The target is archaeal ribonuclease P protein component 2: MKDKPLPKSLREKKRYIAFQAYGQGIDQKAIGKAIYTSAGRLLGRLEMAKAGISIITFDEKTKKGILRVSTKYADHAKASLLFIQSIDDQETIVHSLVSSGMLKKAKAVLV

The starting binder is a nanobody, numbered sequentially along its chain: QVQLQESGGGLVQAGGSLRLSCAASGRTLNIRAMGWFRKAPGKEREFVAAIDLNSGDIYYADSVKGRFAFSRDNAKNTVYLQMNSLKPEDTAVYYCVALAPLGGGSRPKPGELYWGQGTQVTVSS

Computed backbone of the complex, before any changes:
Amino acid sequence: MKDKPLPKSLREKKRYIAFQAYGQGIDQKAIGKAIYTSAGRLLGRLEMAKAGISIITFDEKTKKGILRVSTKYADHAKASLLFIQSIDDQETIVHSLVSSGMLKKAKAVLV
Amino acid sequence: QVQLQESGGGLVQAGGSLRLSCAASGRTLNIRAMGWFRKAPGKEREFVAAIDLNSGDIYYADSVKGRFAFSRDNAKNTVYLQMNSLKPEDTAVYYCVALAPLGGGSRPKPGELYWGQGTQVTVSS
């Protein structure tokens, strides 16, 4: 690192992606595994580590949730949701609802 | 039922261009997404590009961003993949995919993915 850290605006930024799942019997563990598996196929292991995908919350009744990802990998995360076919051997659909740098804005669509 | 028909594949020299088409037919109302995946021998199926038809957002794999352009014909359920600056590593069978409607009638149903038969793209060095 040079003499001082990069300004906040130049550091890696995060995106919060609110998402919706459709299917039967989806709990937070299952959706998380499906997202990580799909993202891993799109990215490979090295880039997957850089993406830093985390499930922040998932409501099992509405099947809406929020994931956090590095801004550079937001498109891959959204595509990974779009192409999840099944969870626990049952067909499902997952898609994004909104992407925001602010967690509060992403949470607003979960109501 | 949705049926997908790809076309536009072929043999091309490195640096060249091809345009793939995928036409959806059958029960095409409320198709939510369409996209392209590719499969090369000895490799896993790889995401290439997709469109969320509700939002209009288009997503690309990093390996094709800037070289491939996804578009759609709003008057038809047809999507296109313009592939420019092709490289030998782009050689694969390209599959069109569509995400069909969720549920009909009185019950929710999981959505379904429909796949085309594939079109071969071969890029020679």

All structures and changes in binding described here are predicted, not measured.

## Variant 1

Would substituting alanine 33 to valine, glycine 35 to alanine and glycine 111 to tyrosine improve the starting binder? No, it is a predicted setback. In CDR1, Ala33 rests against target Leu82 and Gly35 grazes Phe83, while Gly111 in CDR3 brushes Glu91. The variant has no reliable placement, perhaps because larger side chains crowd these spots.

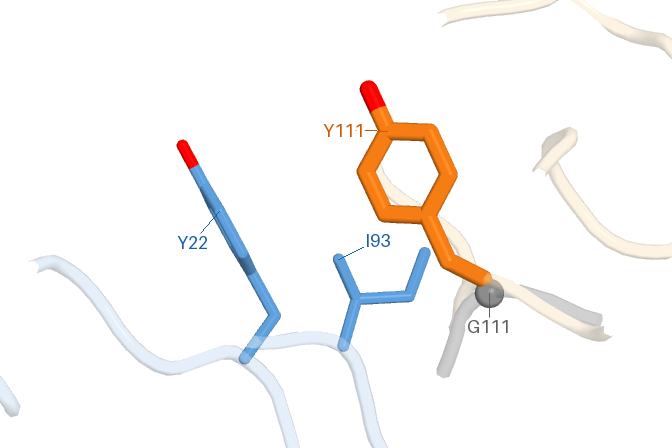
Glycine 111 to tyrosine with target Tyr22 and Ile93; the old side chain is gray, the new one orange and the target's residues blue. Here and below, any dashes link polar atoms that lie close in one sampled model; the discussion ignores those that don't recur across predictions.

## Variant 2

Do tyrosine 59 to tryptophan and glycine 111 to leucine leave binding intact? No, they are predicted to impair it. Tyr59 in CDR2 lies against the target's helical Asp75, Lys78 and Leu82. Both substitutions add bulk that may not fit, though the pose is too uncertain to tell.

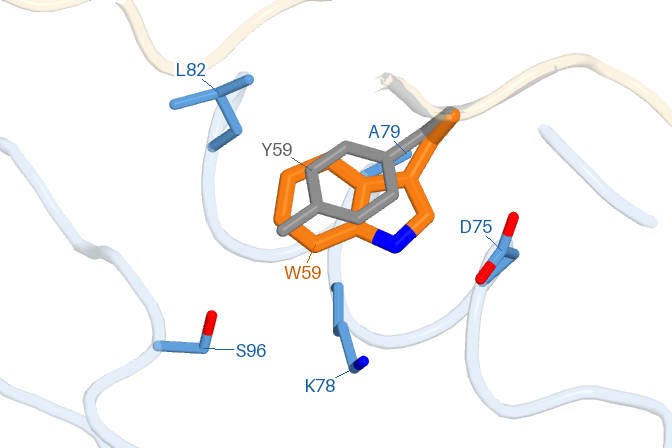
Tyrosine 59 to tryptophan with target Asp75, Lys78 and Leu82.

## Variant 3

Do leucine 102 to valine and proline 110 to phenylalanine make a stronger binder, a weaker one or no change? Essentially no change is predicted. In CDR3, Val102 gives up leucine's faint contact with target Ile93. Phe110 only skims Gln85 and Glu91, where proline sat against Glu91, so the aromatic ring seems to add little. The starting design remains the running best.

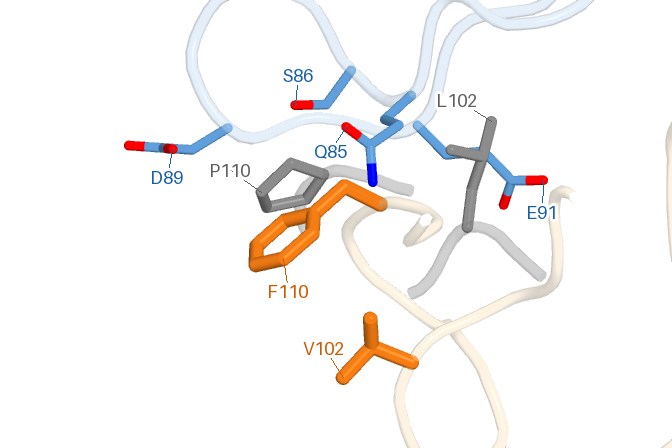
Proline 110 to phenylalanine and leucine 102 to valine with target Gln85 and Glu91.

## Variant 4

Are tyrosine 59 to serine, leucine 102 to isoleucine and leucine 113 to phenylalanine favourable or unfavourable for binding? Unfavourable, as modelled, with no dependable pose. Serine is probably too small to cover the target helix as Tyr59 does. The lighter CDR3 contacts, Leu102 with target Ile93 and Leu113 with Phe83 and Gln85, could also matter.

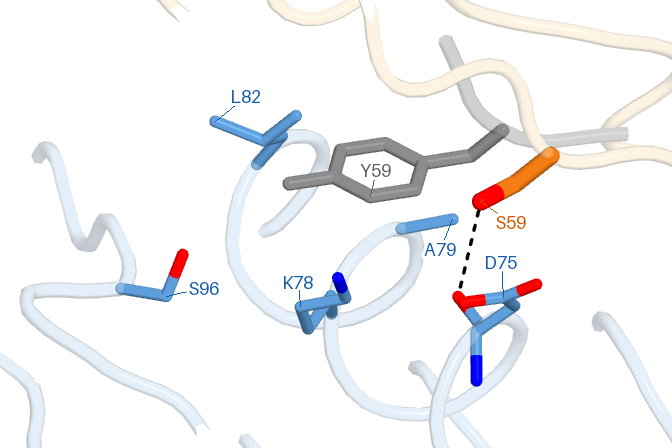
Tyrosine 59 to serine with target Asp75, Lys78 and Leu82.

## Variant 5

With isoleucine 51 to leucine, tyrosine 59 to arginine and leucine 113 to phenylalanine, how does binding compare with the running best? It is predicted to be weaker, and the placement is unresolved. Ile51 in CDR2 only grazes target Leu82. Arg59 could in principle pair with target Asp75, but it replaces a flat ring with a flexible, positive side chain near Lys78.

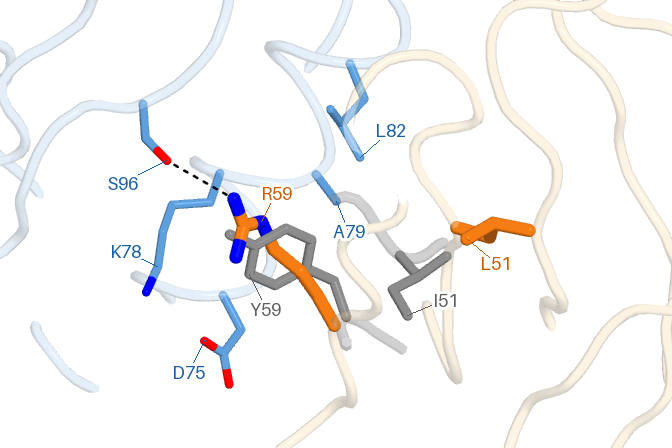
Tyrosine 59 to arginine and isoleucine 51 to leucine with target Asp75, Lys78 and Leu82.

## Variant 6

Are leucine 102 to histidine and glutamate 112 to methionine likely to harm binding? Yes, the prediction is that they do. In CDR3, Leu102 just reaches target Ile93 and Glu112 has no lasting contact. These sparse contacts do not explain the result, and the variant offers no trustworthy pose.

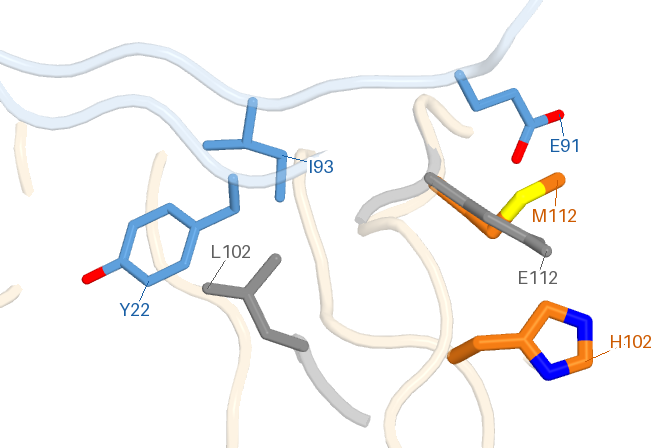
Glutamate 112 to methionine and leucine 102 to histidine with target Glu91 and Ile93.

## Variant 7

Would glycine 35 to valine with leucine 99 to isoleucine improve on the running best? No, a setback is predicted. Gly35 lightly touches target Phe83, and Leu99 in CDR3 lightly touches Leu82. The variant fails to settle on the target; as in variant 1, a side chain at 35 may take up room that Phe83 needs.

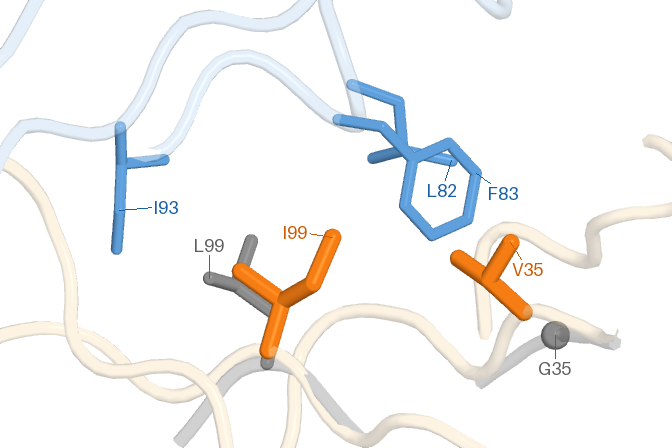
Leucine 99 to isoleucine and glycine 35 to valine with target Leu82 and Phe83.

## Variant 8

Does binding survive leucine 29 to serine, isoleucine 58 to threonine and glutamate 112 to glutamine intact? No, modelled binding suffers, and no clear pose emerges. Of the original residues, only Ile58 in CDR2 makes even a faint steady contact, with target Asp75. Losing the hydrophobic Leu29 might unsettle CDR1, but the contacts give no explanation.

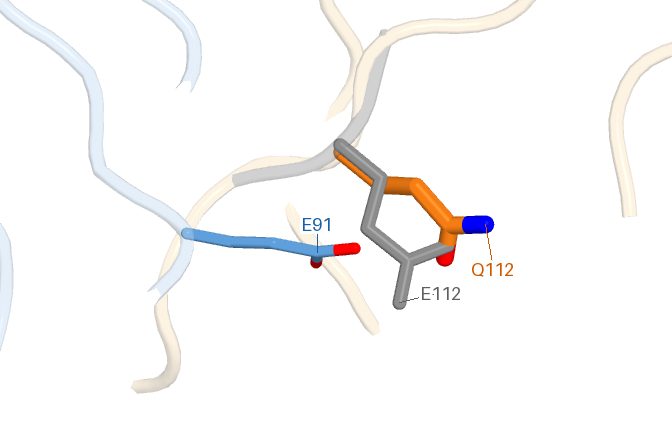
Glutamate 112 to glutamine with target Glu91.

## Variant 9

Do arginine 32 to leucine, leucine 99 to phenylalanine and leucine 102 to arginine give stronger, weaker or unchanged binding? Weaker, by prediction. Arg32 in CDR1 has no stable contact, while Leu99 and Leu102 brush target Leu82 and Ile93 respectively. Extra bulk or charge beside these hydrophobic residues may fit poorly, but the variant's placement is too doubtful to say.

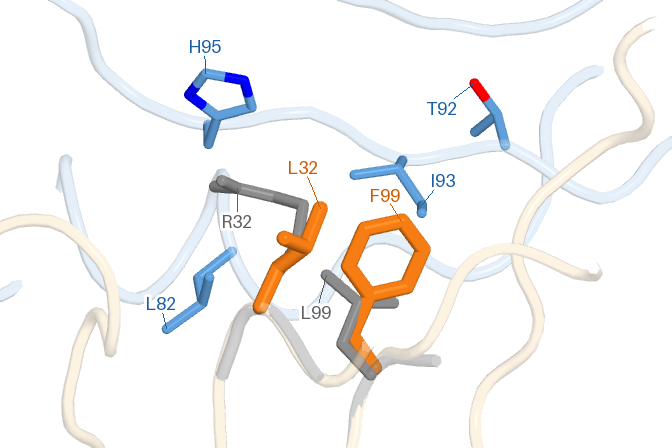
Leucine 99 to phenylalanine and arginine 32 to leucine with target Leu82 and Ile93.

## Variant 10

Are isoleucine 58 to threonine, proline 101 to leucine and glutamate 112 to glutamine favourable or unfavourable? Strongly favourable, as modelled, and this becomes the running best. Where Pro101 in CDR3 had no steady contact, Leu101 nestles against target Glu91 and Ile93. Thr58 still grazes Asp75, and Gln112 now brushes Gln85.

Elsewhere, binder Arg32 gains a hydrogen bond to the backbone of target Val94, the Leu102 backbone bonds to Glu91, and Pro108 meets Gln90. Leucine's hydrophobic reach plausibly helps seat CDR3. The other two substitutions also appear in variant 8, which points toward Leu101, although it is never tested alone.

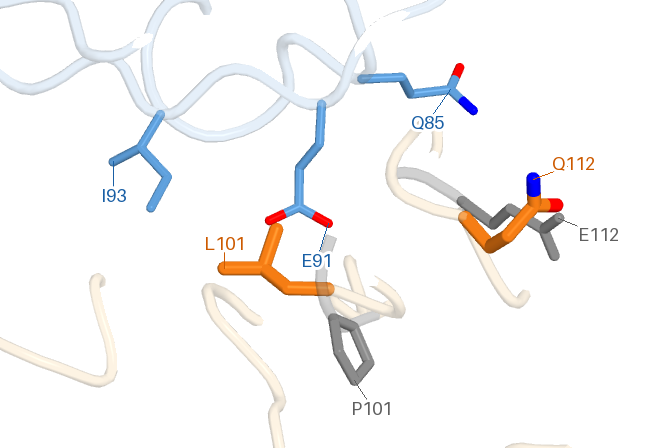
Proline 101 to leucine and glutamate 112 to glutamine with target Gln85, Glu91 and Ile93.

## Variant 11

How does a variant with arginine 32 to lysine, serine 106 to glycine and lysine 109 to arginine bind relative to the running best? Far more weakly, according to the prediction. Lys32 trades the Val94 bond for bonds to the backbone of target Leu82, Ile84 and Thr92, and leans on Leu82 and Ile93. In CDR3, Arg109 loses the backbone-to-backbone bond with Glu91, while position 106 has no steady contact either way.

The binder's Phe47 and Asp62 also leave target Leu42 and Lys72. Lysine's new bonds apparently cannot offset these wider losses.

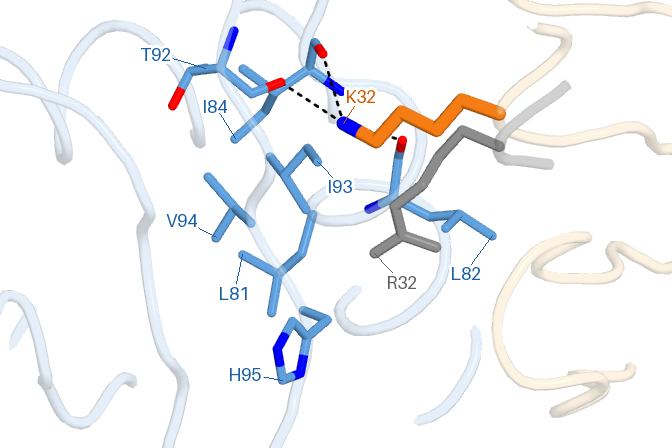
Arginine 32 to lysine with target Leu82, Ile84, Thr92 and Val94.

## Variant 12

Are tyrosine 59 to phenylalanine, leucine 101 to threonine and leucine 102 to asparagine likely to be harmful? Yes, the predicted harm is large. Phe59 keeps most of tyrosine's contacts but loses target Ala79. The shorter Thr101 leaves Ile93 and only grazes Glu91. Binder residues 102 and 103 lose their backbone bonds to Glu91, and Arg32 releases Val94, consistent with Leu101 helping to hold this region in place.

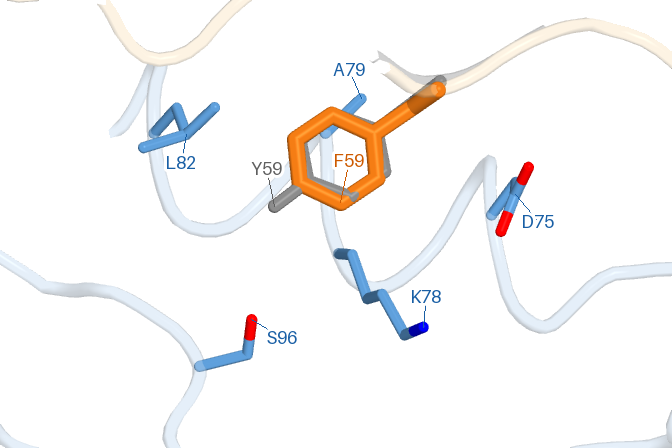
Tyrosine 59 to phenylalanine with target Asp75, Lys78, Ala79 and Leu82.

## Variant 13

Would leucine 102 to asparagine with lysine 109 to arginine improve on the running best? Yes, an improvement is predicted, and both are carried forward. Both positions keep their backbone bonds to target Glu91, and Asn102 adds a side-chain hydrogen bond to it, which leucine cannot make. Each substitution also appears in a much poorer variant, 11 or 12, so its value probably depends on the surrounding residues.

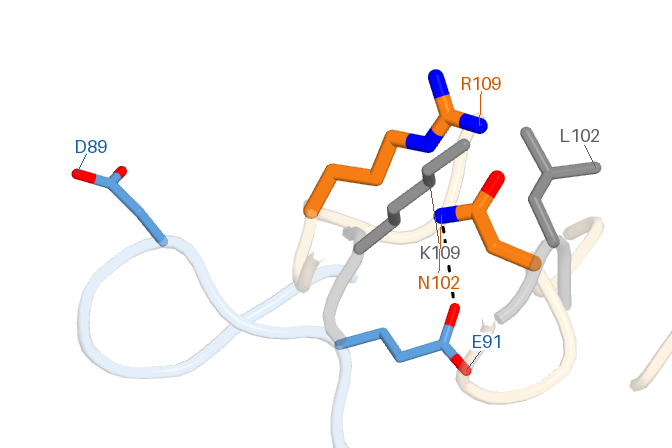
Lysine 109 to arginine and leucine 102 to asparagine with target Asp89 and Glu91.

## Variant 14

Do aspartate 52 to glutamate and tyrosine 59 to leucine leave binding intact? No, they greatly impair it in the prediction. In CDR2, Glu52 only skims target Leu82, which aspartate sat against, and Leu59 keeps Lys78 and Ala79 but loses Asp75 and Leu82.

The binder shifts: Ala33 leaves target Leu82, Phe47 leaves Leu42, and Arg32 exchanges its Val94 bond for a salt bridge with Glu91. Binder Glu44 pairs with target Lys50 but approaches the like-charged Glu47. The new salt bridges seem a poor replacement for the lost packing.

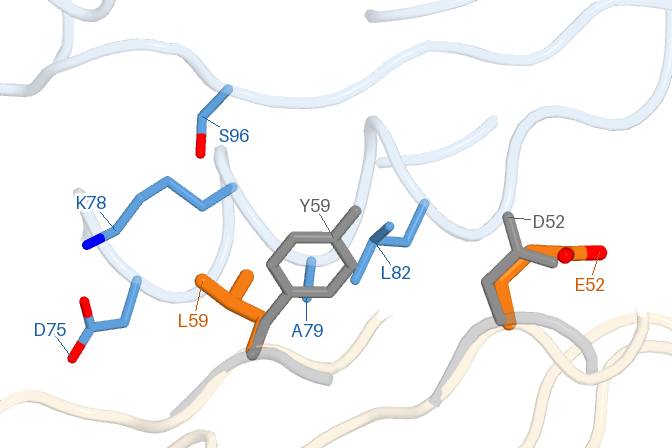
Tyrosine 59 to leucine and aspartate 52 to glutamate with target Asp75, Lys78, Ala79 and Leu82.

## Variant 15

Do arginine 32 to glutamine and tyrosine 59 to tryptophan yield a stronger, weaker or unchanged binder? A much weaker one is predicted, with no convincing pose. Glutamine is shorter and uncharged, so it may miss the target Val94 backbone that Arg32 reaches. Tryptophan may fit poorly where tyrosine spans Asp75, Lys78, Ala79 and Leu82.

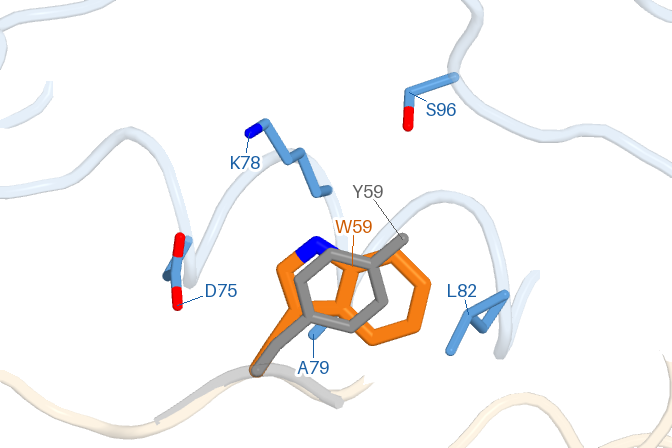
Tyrosine 59 to tryptophan with target Asp75, Lys78, Ala79 and Leu82.

## Variant 16

Are methionine 34 to serine, glycine 35 to aspartate and glycine 104 to valine favourable or unfavourable? Highly unfavourable, as computed, and the variant cannot be placed reliably. Met34 and Gly35 border target Phe83, and Gly104 in CDR3 brushes Glu91. Aspartate may bring unwelcome bulk and charge beside the aromatic ring, while serine could weaken the nanobody's core.

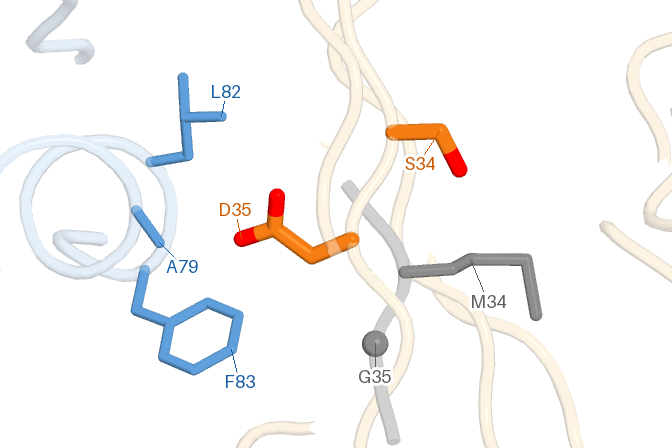
Glycine 35 to aspartate and methionine 34 to serine with target Ala79, Leu82 and Phe83.

## What does this target want from a binder?

Variant 13 is the overall best, predicted to bind far better than the start and with a confidently modelled interface. It carries Thr58, Leu101, Asn102, Arg109 and Gln112: QVQLQESGGGLVQAGGSLRLSCAASGRTLNIRAMGWFRKAPGKEREFVAAIDLNSGDTYYADSVKGRFAFSRDNAKNTVYLQMNSLKPEDTAVYYCVALALNGGGSRPRPGQLYWGQGTQVTVSS

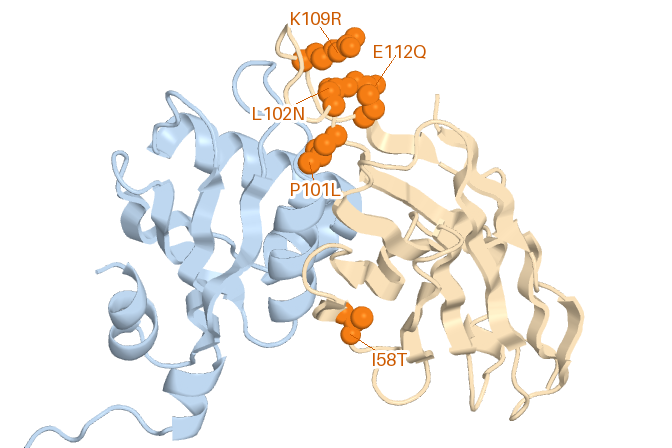
The whole final complex, with the target pale blue, the binder pale orange and side chains that differ from the start as orange spheres.

On the target's helices, the predictions favor close, mostly hydrophobic packing. The binder's small Ala33 and Ala50, with Val97 and Leu99, surround Phe83, while Phe37 and Phe47 cover Leu42. Tyr59 spans Asp75, Lys78, Ala79 and Leu82, and Lys65 forms a salt bridge with Asp75.

On the neighbouring loop and strand, they favor a hydrophobic leucine at binder position 101 against Ile93, arginine at 32 reaching the Val94 backbone, and asparagine at 102 bonding to Glu91. The binder's backbone matters too, holding Glu91 through residues 102, 103 and 109, and Gln85 through Gly111.

The predictions argue against replacing Tyr59 or Arg32, enlarging Gly35 or Gly111, and gaining polar contacts at the expense of packing. Because substitutions always come in groups here, these preferences for single positions remain inferences.